Researcher: The target is an acetyltransferase (GNAT) family protein from Actinomycetes: MIHRVSAAEPRLLTLAVRRFGGGGTGAAAFTATPGTIAFVAADGDDVQGWCWGYLLPRPDGTSMLYLHNLEVAPQHRRRGVGRGLLSAFLQAGVRAGARTMFLITGEHNTAARRLYESMGAGLATQGPTVNYWFVLPATE

The starting nanobody, numbered sequentially along its chain, is: QVQLQESGGGLVQAGGSLRLSCAASGSISDFFIAGWYRQAPGKQREFVAISLDEITLYAGSVKGRFTISRDNAKNTVYLQMNSLEPEDTAVYYCNVDDDDGEYWGQGTQVTVSA

Folding the sequences together gives this model.
């Protein structure tokens, strides 16, 4: 079953962070932050997959949706779980006013690319892009 | 256990219309994702349209010309294709994905003559 995680009930997101993210206590703060969206696929406490990202307001007053992560556990690797998570995320973004969504995935991640393309995603029309990262210093 | 049967393909002149149907037999869950895909000769299968619970999505090349819809009482998915172009010539496949599995039809040929 696909669950939308909220600030009132962050428990499934905490379980998903432990399953996929190595642990941590940030789930409640994440769900309480405006613009965050998260879904967990679970059967009771058995976390099968998750996705999370953001509704991003733009200075022109429009919004876009950003899917930061979508993962399905290997033993639950059915196309239905991934498609269900992506479907839920897309629909939540539309209800919140987003008209576009973007995501970034590895060029050679054929499974993820097939999932996204099977649901109508296309490559950016402005052409190929690269992703740059800064590593920022700790504040202590 | 679920079988999909496409129908409604055929030969049509450019500018014409066709309506494809995809009837599901057997038991499917109350919620399902339904879609249409196509494969032209010598090309890979490509996305055409998908129907989610609350929204529909279309490939850019068909948006405004094609409409996906469904009749849940009949477990049937439709693709209304208007303003057809020769580039729309392909085998069209129906896909249904529910809680229990993913299902594909055998395909129906659409041929658009100039």
């Amino acid at each position: 079953m696909i669950h939308r995680v909220s600030a009132a009930e962050p428990r499934l997101l905490t379980l998903a962070v432990r399953r996929f993210g190595g642990g941590g206590t940030g789930a409640a703060a994440f769900t309480a932050t405006p613009g965050t969206i998260a879904f967990v696929a679970a059967d009771g406490d058995d976390v099968q997959g998750w996705c999370w990202g953001y509704l991003l307001p733009r200075p022109d007053g429009t919004s876009m949706l950003y899917l930061h992560n979508l993962e399905v556990a290997p033993q639950h690797r059915r196309r239905g779980v991934g498609r269900g998570l992506l479907s839920a995320f897309l629909q939540a973004g539309v209800r919140a006013g987003a008209r576009t969504m973007f995501l970034i995935t590895g060029e050679h991640n054929t499974a993820a690319r097939r999932l996204y393309e099977s649901m109508g995603a296309g490559l950016a029309t402005q052409g190929p892009t690269v992703n740059y990262w800064f590593v920022l210093p700790a504040t202590e | 256990q679920v079988q999909l049967q496409e129908s409604g393909g055929g030969l049509v002149q450019a500018g014409g219309s066709l309506r494809l149907s995809c009837a599901a037999s057997g038991s499917i869950s109350d919620f399902f994702i339904a879609g249409w895909y196509r494969q032209a000769p010598g090309k890979q299968r490509e996305f055409v349209a998908i129907s989610l619970d609350e929204i529909t999505l279309y490939a850019g090349s068909v948006k405004g010309r094609f409409t996906i819809s469904r009749d849940n009482a009949k477990n049937t998915v439709y693709l209304q294709m208007n303003s057809l172009e020769p580039e729309d010539t392909a085998v069209y496949y129906c896909n249904v994905d529910d809680d229990d599995g993913e299902y594909w039809g055998q395909g129906t040929q659409v041929t658009v003559s100039a």

Modeller: Nothing here is measured; all structures and effects on binding are computed predictions.

Researcher: The first trial is E54Q in the nanobody's CDR2. E54 touches target Q91, hydrogen-bonds to it through the backbone, and forms a salt bridge with target R95.

Modeller: Predicted binding is weaker, and the variant has no reliable placement. Glutamine has a similar shape but no charge, so losing the salt bridge is the likely cause. We keep the starting design.

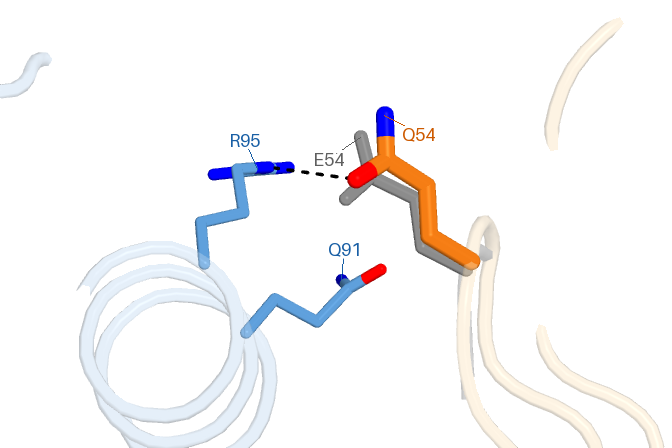
E54Q near target Q91 and R95, with the old side chain gray, the new one orange and target residues blue. The close-ups each come from a single predicted structure, whose polar contacts are dashed; the description keeps to bonds found in a majority of the models.

Researcher: What about I33F in CDR1? I33 rests against target R83.

Modeller: The modelled interface improves, making this the current lead. F33 touches both R83 and M119 on the target, and binder E102 gains a salt bridge with R83. The larger ring probably bridges a gap that isoleucine cannot.

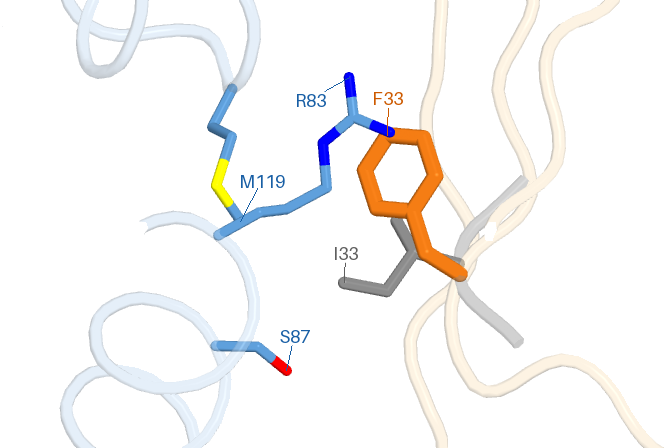
I33F with target R83, S87 and M119.

Researcher: Next come L52F and N95E. In CDR2, L52 contacts target S87, Q91 and M119; in CDR3, N95 hydrogen-bonds to target R83.

Modeller: This is expected to be a weaker binder, so both are dropped. F52 trades Q91 for L90, and E95 forms a salt bridge with R83. However, binder E102 loses its own bridge to R83, and binder D53 and E54 lose their backbone bonds to Q91. The ring may displace CDR2, or the acids may compete.

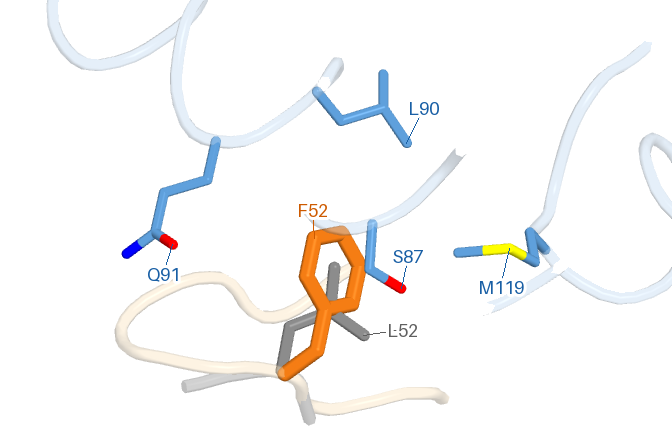
L52F with target S87, L90, Q91 and M119.

Researcher: And F32Y with F33W, both in CDR1? F32 lies against target G84, and F33 against R83 and M119.

Modeller: The pair is predicted to weaken binding and is set aside. W33 keeps the same partners, while Y32 only grazes target G80. Two enlarged neighbours may crowd each other, though either alone could be responsible.

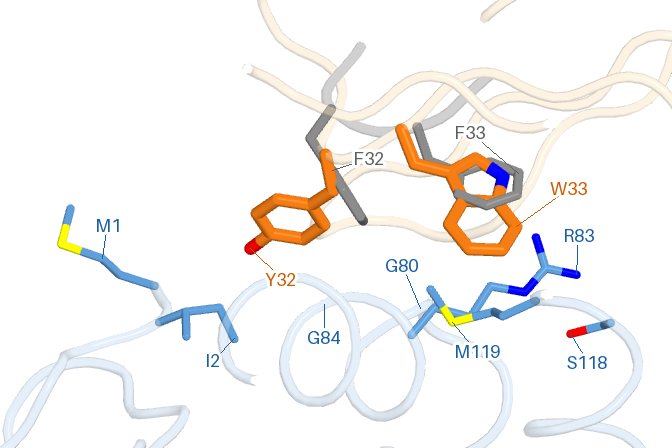
F32Y and F33W near target G80, R83, G84 and M119.

Researcher: How do I50S and N95Y fare? I50 in CDR2 touches target M119, and N95 bonds to R83.

Modeller: Predicted binding is far weaker, with no dependable bound arrangement, so the current lead stands. Serine plausibly leaves the methionine uncovered, and tyrosine may be too bulky beside R83; this trial cannot separate them.

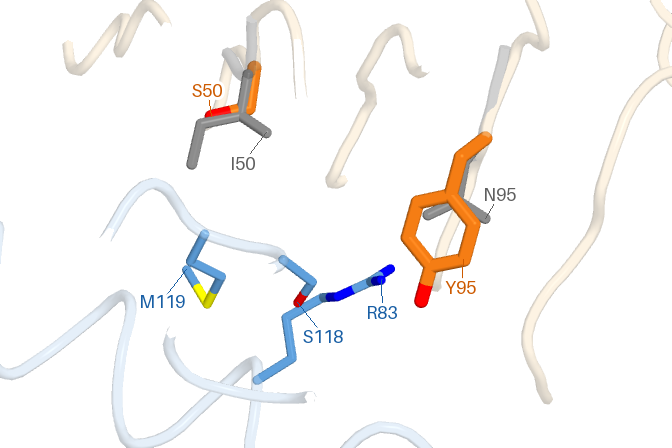
I50S and N95Y laid onto the earlier design's pose, with target R83, S118 and M119.

Researcher: What does D53E do? This CDR2 residue makes a backbone hydrogen bond with target Q91.

Modeller: The modelled interface is essentially unchanged, and we stay with D53. E53 makes the same bond, which presumably depends little on side-chain length.

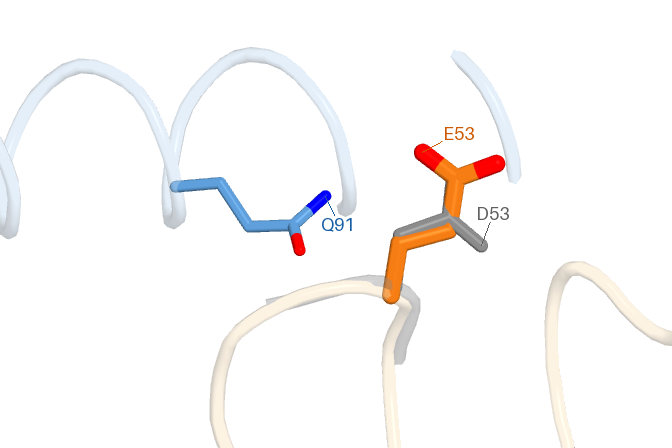
D53E beside target Q91.

Researcher: Then L52H, replacing the leucine against target S87, Q91 and M119?

Modeller: It is predicted to bind far more weakly and is discarded. No trustworthy complex emerges. A rigid, polar ring probably suits this partly nonpolar spot less well than leucine.

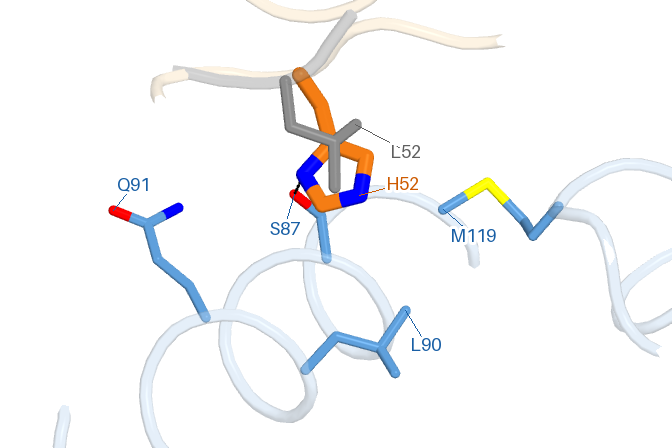
L52H with target S87, L90, Q91 and M119.

Researcher: Consider I55V with D99Y. I55 in CDR2 touches target Q91 and V94; D99 in CDR3 has no consistent contact in the current lead.

Modeller: Together they are predicted to strengthen binding, and both carry forward. V55 keeps the same partners, Y99 reaches target I2 and G84, and binder F32 gains target S87. The added aromatic surface is a plausible explanation, although neither substitution is isolated.

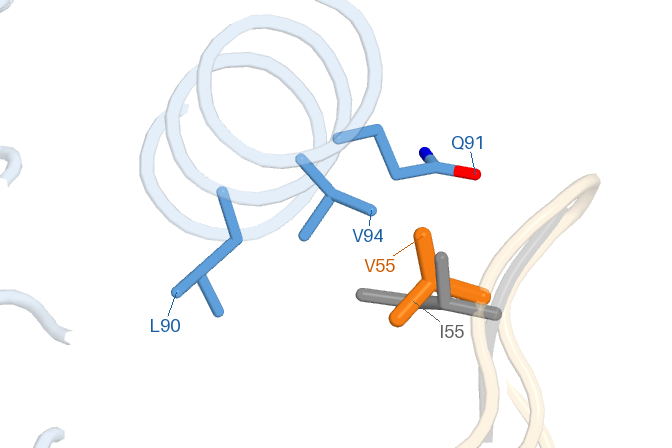
I55V with target L90, Q91 and V94.

Researcher: What of F33I with Y99R? F33 covers target R83 and M119, and Y99 covers I2 and G84.

Modeller: The modelled interface deteriorates sharply, leaving the placement uncertain, so neither is kept. Isoleucine undoes the earlier gain, and arginine may be repelled by target R79 and R83.

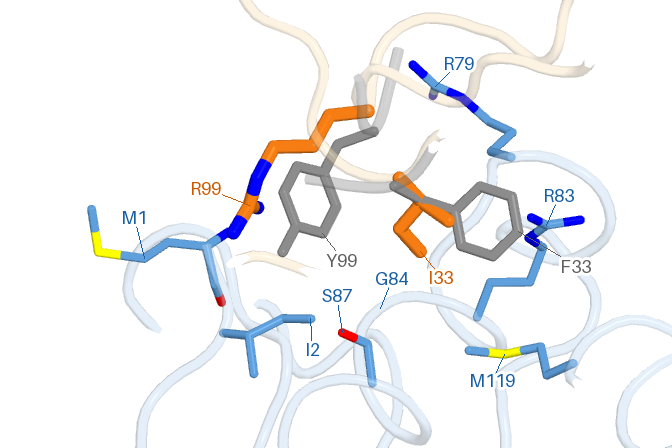
F33I and Y99R near target I2, R79, R83, G84 and M119.

Researcher: Now F32Y with I50L. At this point F32 contacts target R83, G84 and S87, while I50 contacts M119.

Modeller: This is expected to be a stronger binder and becomes the current lead. Y32 keeps those contacts and adds a hydrogen bond to the G84 backbone; L50 stays against M119. That bond may help, but credit cannot be assigned. The earlier F32Y trial had different neighbours, including W33, so context may matter.

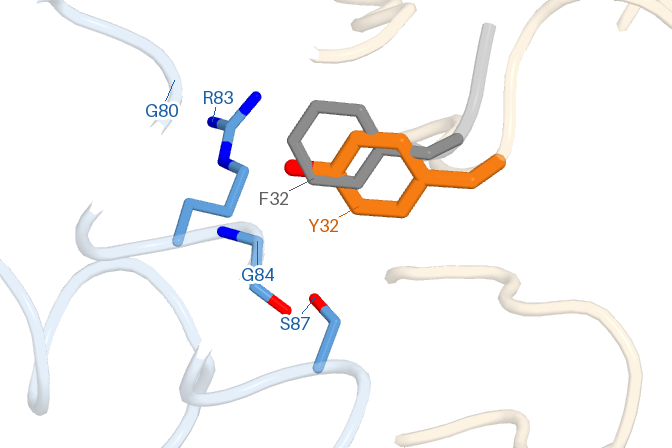
F32Y with target G80, R83, G84 and S87.

Researcher: How about D53I and Y99M? D53 has its backbone bond to target Q91, and Y99 sits against I2 and G84.

Modeller: Predicted binding is much weaker, so both are rejected. I53 retains the bond, but M99 touches target M1 instead, and binder Y32 loses its R83 contact and its bond to G84. The Y99 ring may help seat Y32, though D53I could also contribute.

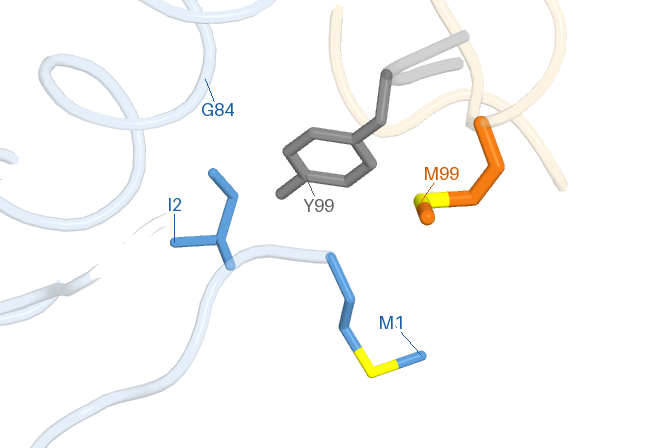
Y99M with target M1, I2 and G84.

Researcher: And E102Y in CDR3? E102 lies against target R79 and forms salt bridges with R79 and R83.

Modeller: That substitution is predicted to weaken binding greatly, so E102 stays. Y102 touches both arginines and hydrogen-bonds to R83, but binder Y32 and D97 no longer nestle against R83. A neutral ring apparently cannot replace the charge.

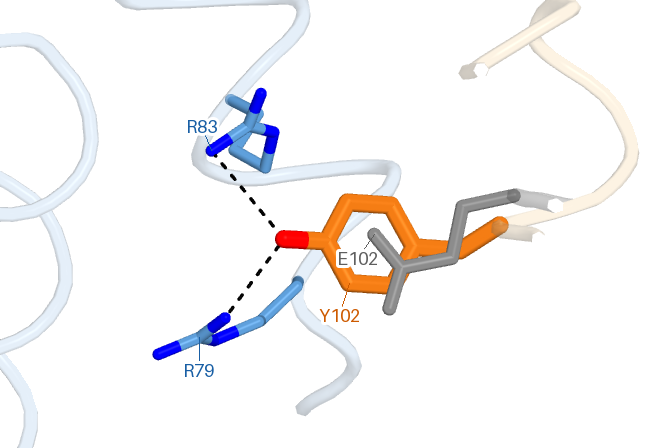
E102Y with target R79 and R83.

Researcher: What happens with F33D and D97E? F33 contacts target R83 and M119; D97 in CDR3 rests against R83 and forms a salt bridge with it.

Modeller: The variant is predicted to bind much more weakly and is not retained. Both new acids pair with R83, and binder Y99 gains target M1 and Q48. Yet position 33 loses M119, and binder Y32 loses R83, S87 and its bond to G84. Extra charge seems a poor exchange for that close fit.

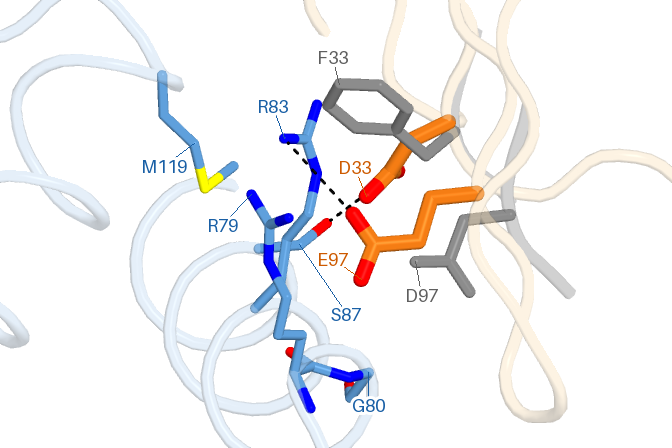
F33D and D97E near target R83, S87 and M119.

Researcher: And F33D alone, removing the ring against target R83 and M119?

Modeller: The modelled interface deteriorates severely, and we keep F33. D33 merely brushes target R83 and S87, while binder Y32 loses R83 and G84. F33D is therefore damaging by itself, probably because the ring both covers M119 and supports Y32.

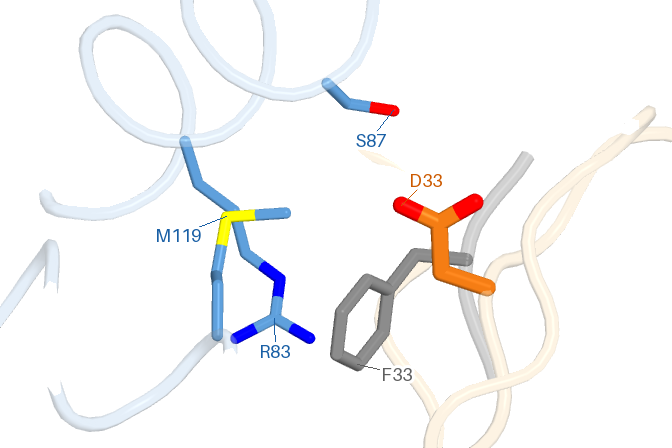
F33D with target R83, S87 and M119.

Researcher: What about Y32V with L57Y? Y32 contacts target R83, G84 and S87 and bonds to the G84 backbone. L57 in CDR2 only skims target L90 and M119.

Modeller: This is expected to be a far weaker binder, with no convincing placement, so both are dropped. Valine lacks tyrosine's reach and hydroxyl, a likely cost, but Y57 might also intrude.

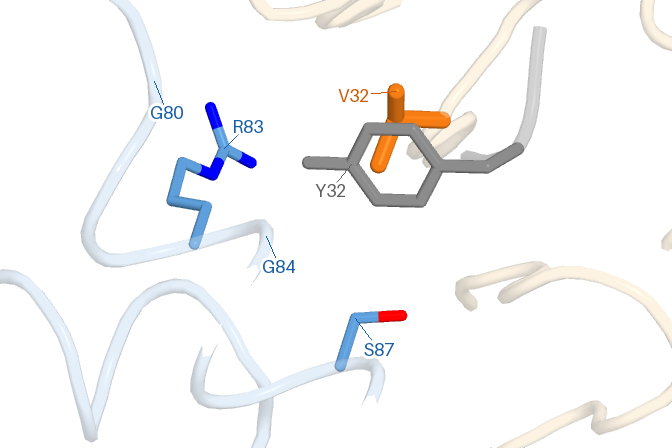
Y32V with target G80, R83, G84 and S87.

Researcher: Which design is best overall?

Modeller: The one combining F32Y, I33F, I50L, I55V and D99Y. It is predicted to bind far more tightly than the start, with a confidently modelled interface: QVQLQESGGGLVQAGGSLRLSCAASGSISDFYFAGWYRQAPGKQREFVALSLDEVTLYAGSVKGRFTISRDNAKNTVYLQMNSLEPEDTAVYYCNVDDYDGEYWGQGTQVTVSA

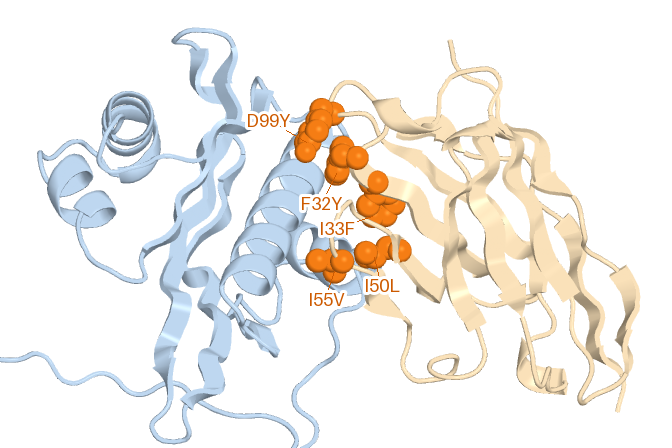
The final complex, target pale blue and binder pale orange, with side chains that differ from the start as orange spheres.

Researcher: What does this target want from a binder?

Modeller: The predictions favor aromatic rings against its largely helical site, with acids placed at its arginines. Binder F33 spans target R83 and M119, Y32 lies along R83, G84 and S87, and Y99 reaches I2 on a strand. Binder E54 pairs with target R95, D97 with R83, and E102 with R79 and R83, while binder N95 hydrogen-bonds to R83.

Elsewhere they favor aliphatic side chains: binder L50 against target M119, L52 against S87 and Q91, and V55 against Q91 and V94. The binder's CDR2 backbone bonds to Q91, with either acid tolerated at position 53. Framework Y37 and F47 cover target S118 through G120, though neither is varied here.

The predictions argue against neutralizing binder E54 or E102, putting histidine at 52, or replacing F33 with isoleucine or aspartate. Less certainly, because those substitutions come in pairs, they discourage removing the rings at 32 and 99, or adding acids near target R83 at the expense of existing contacts.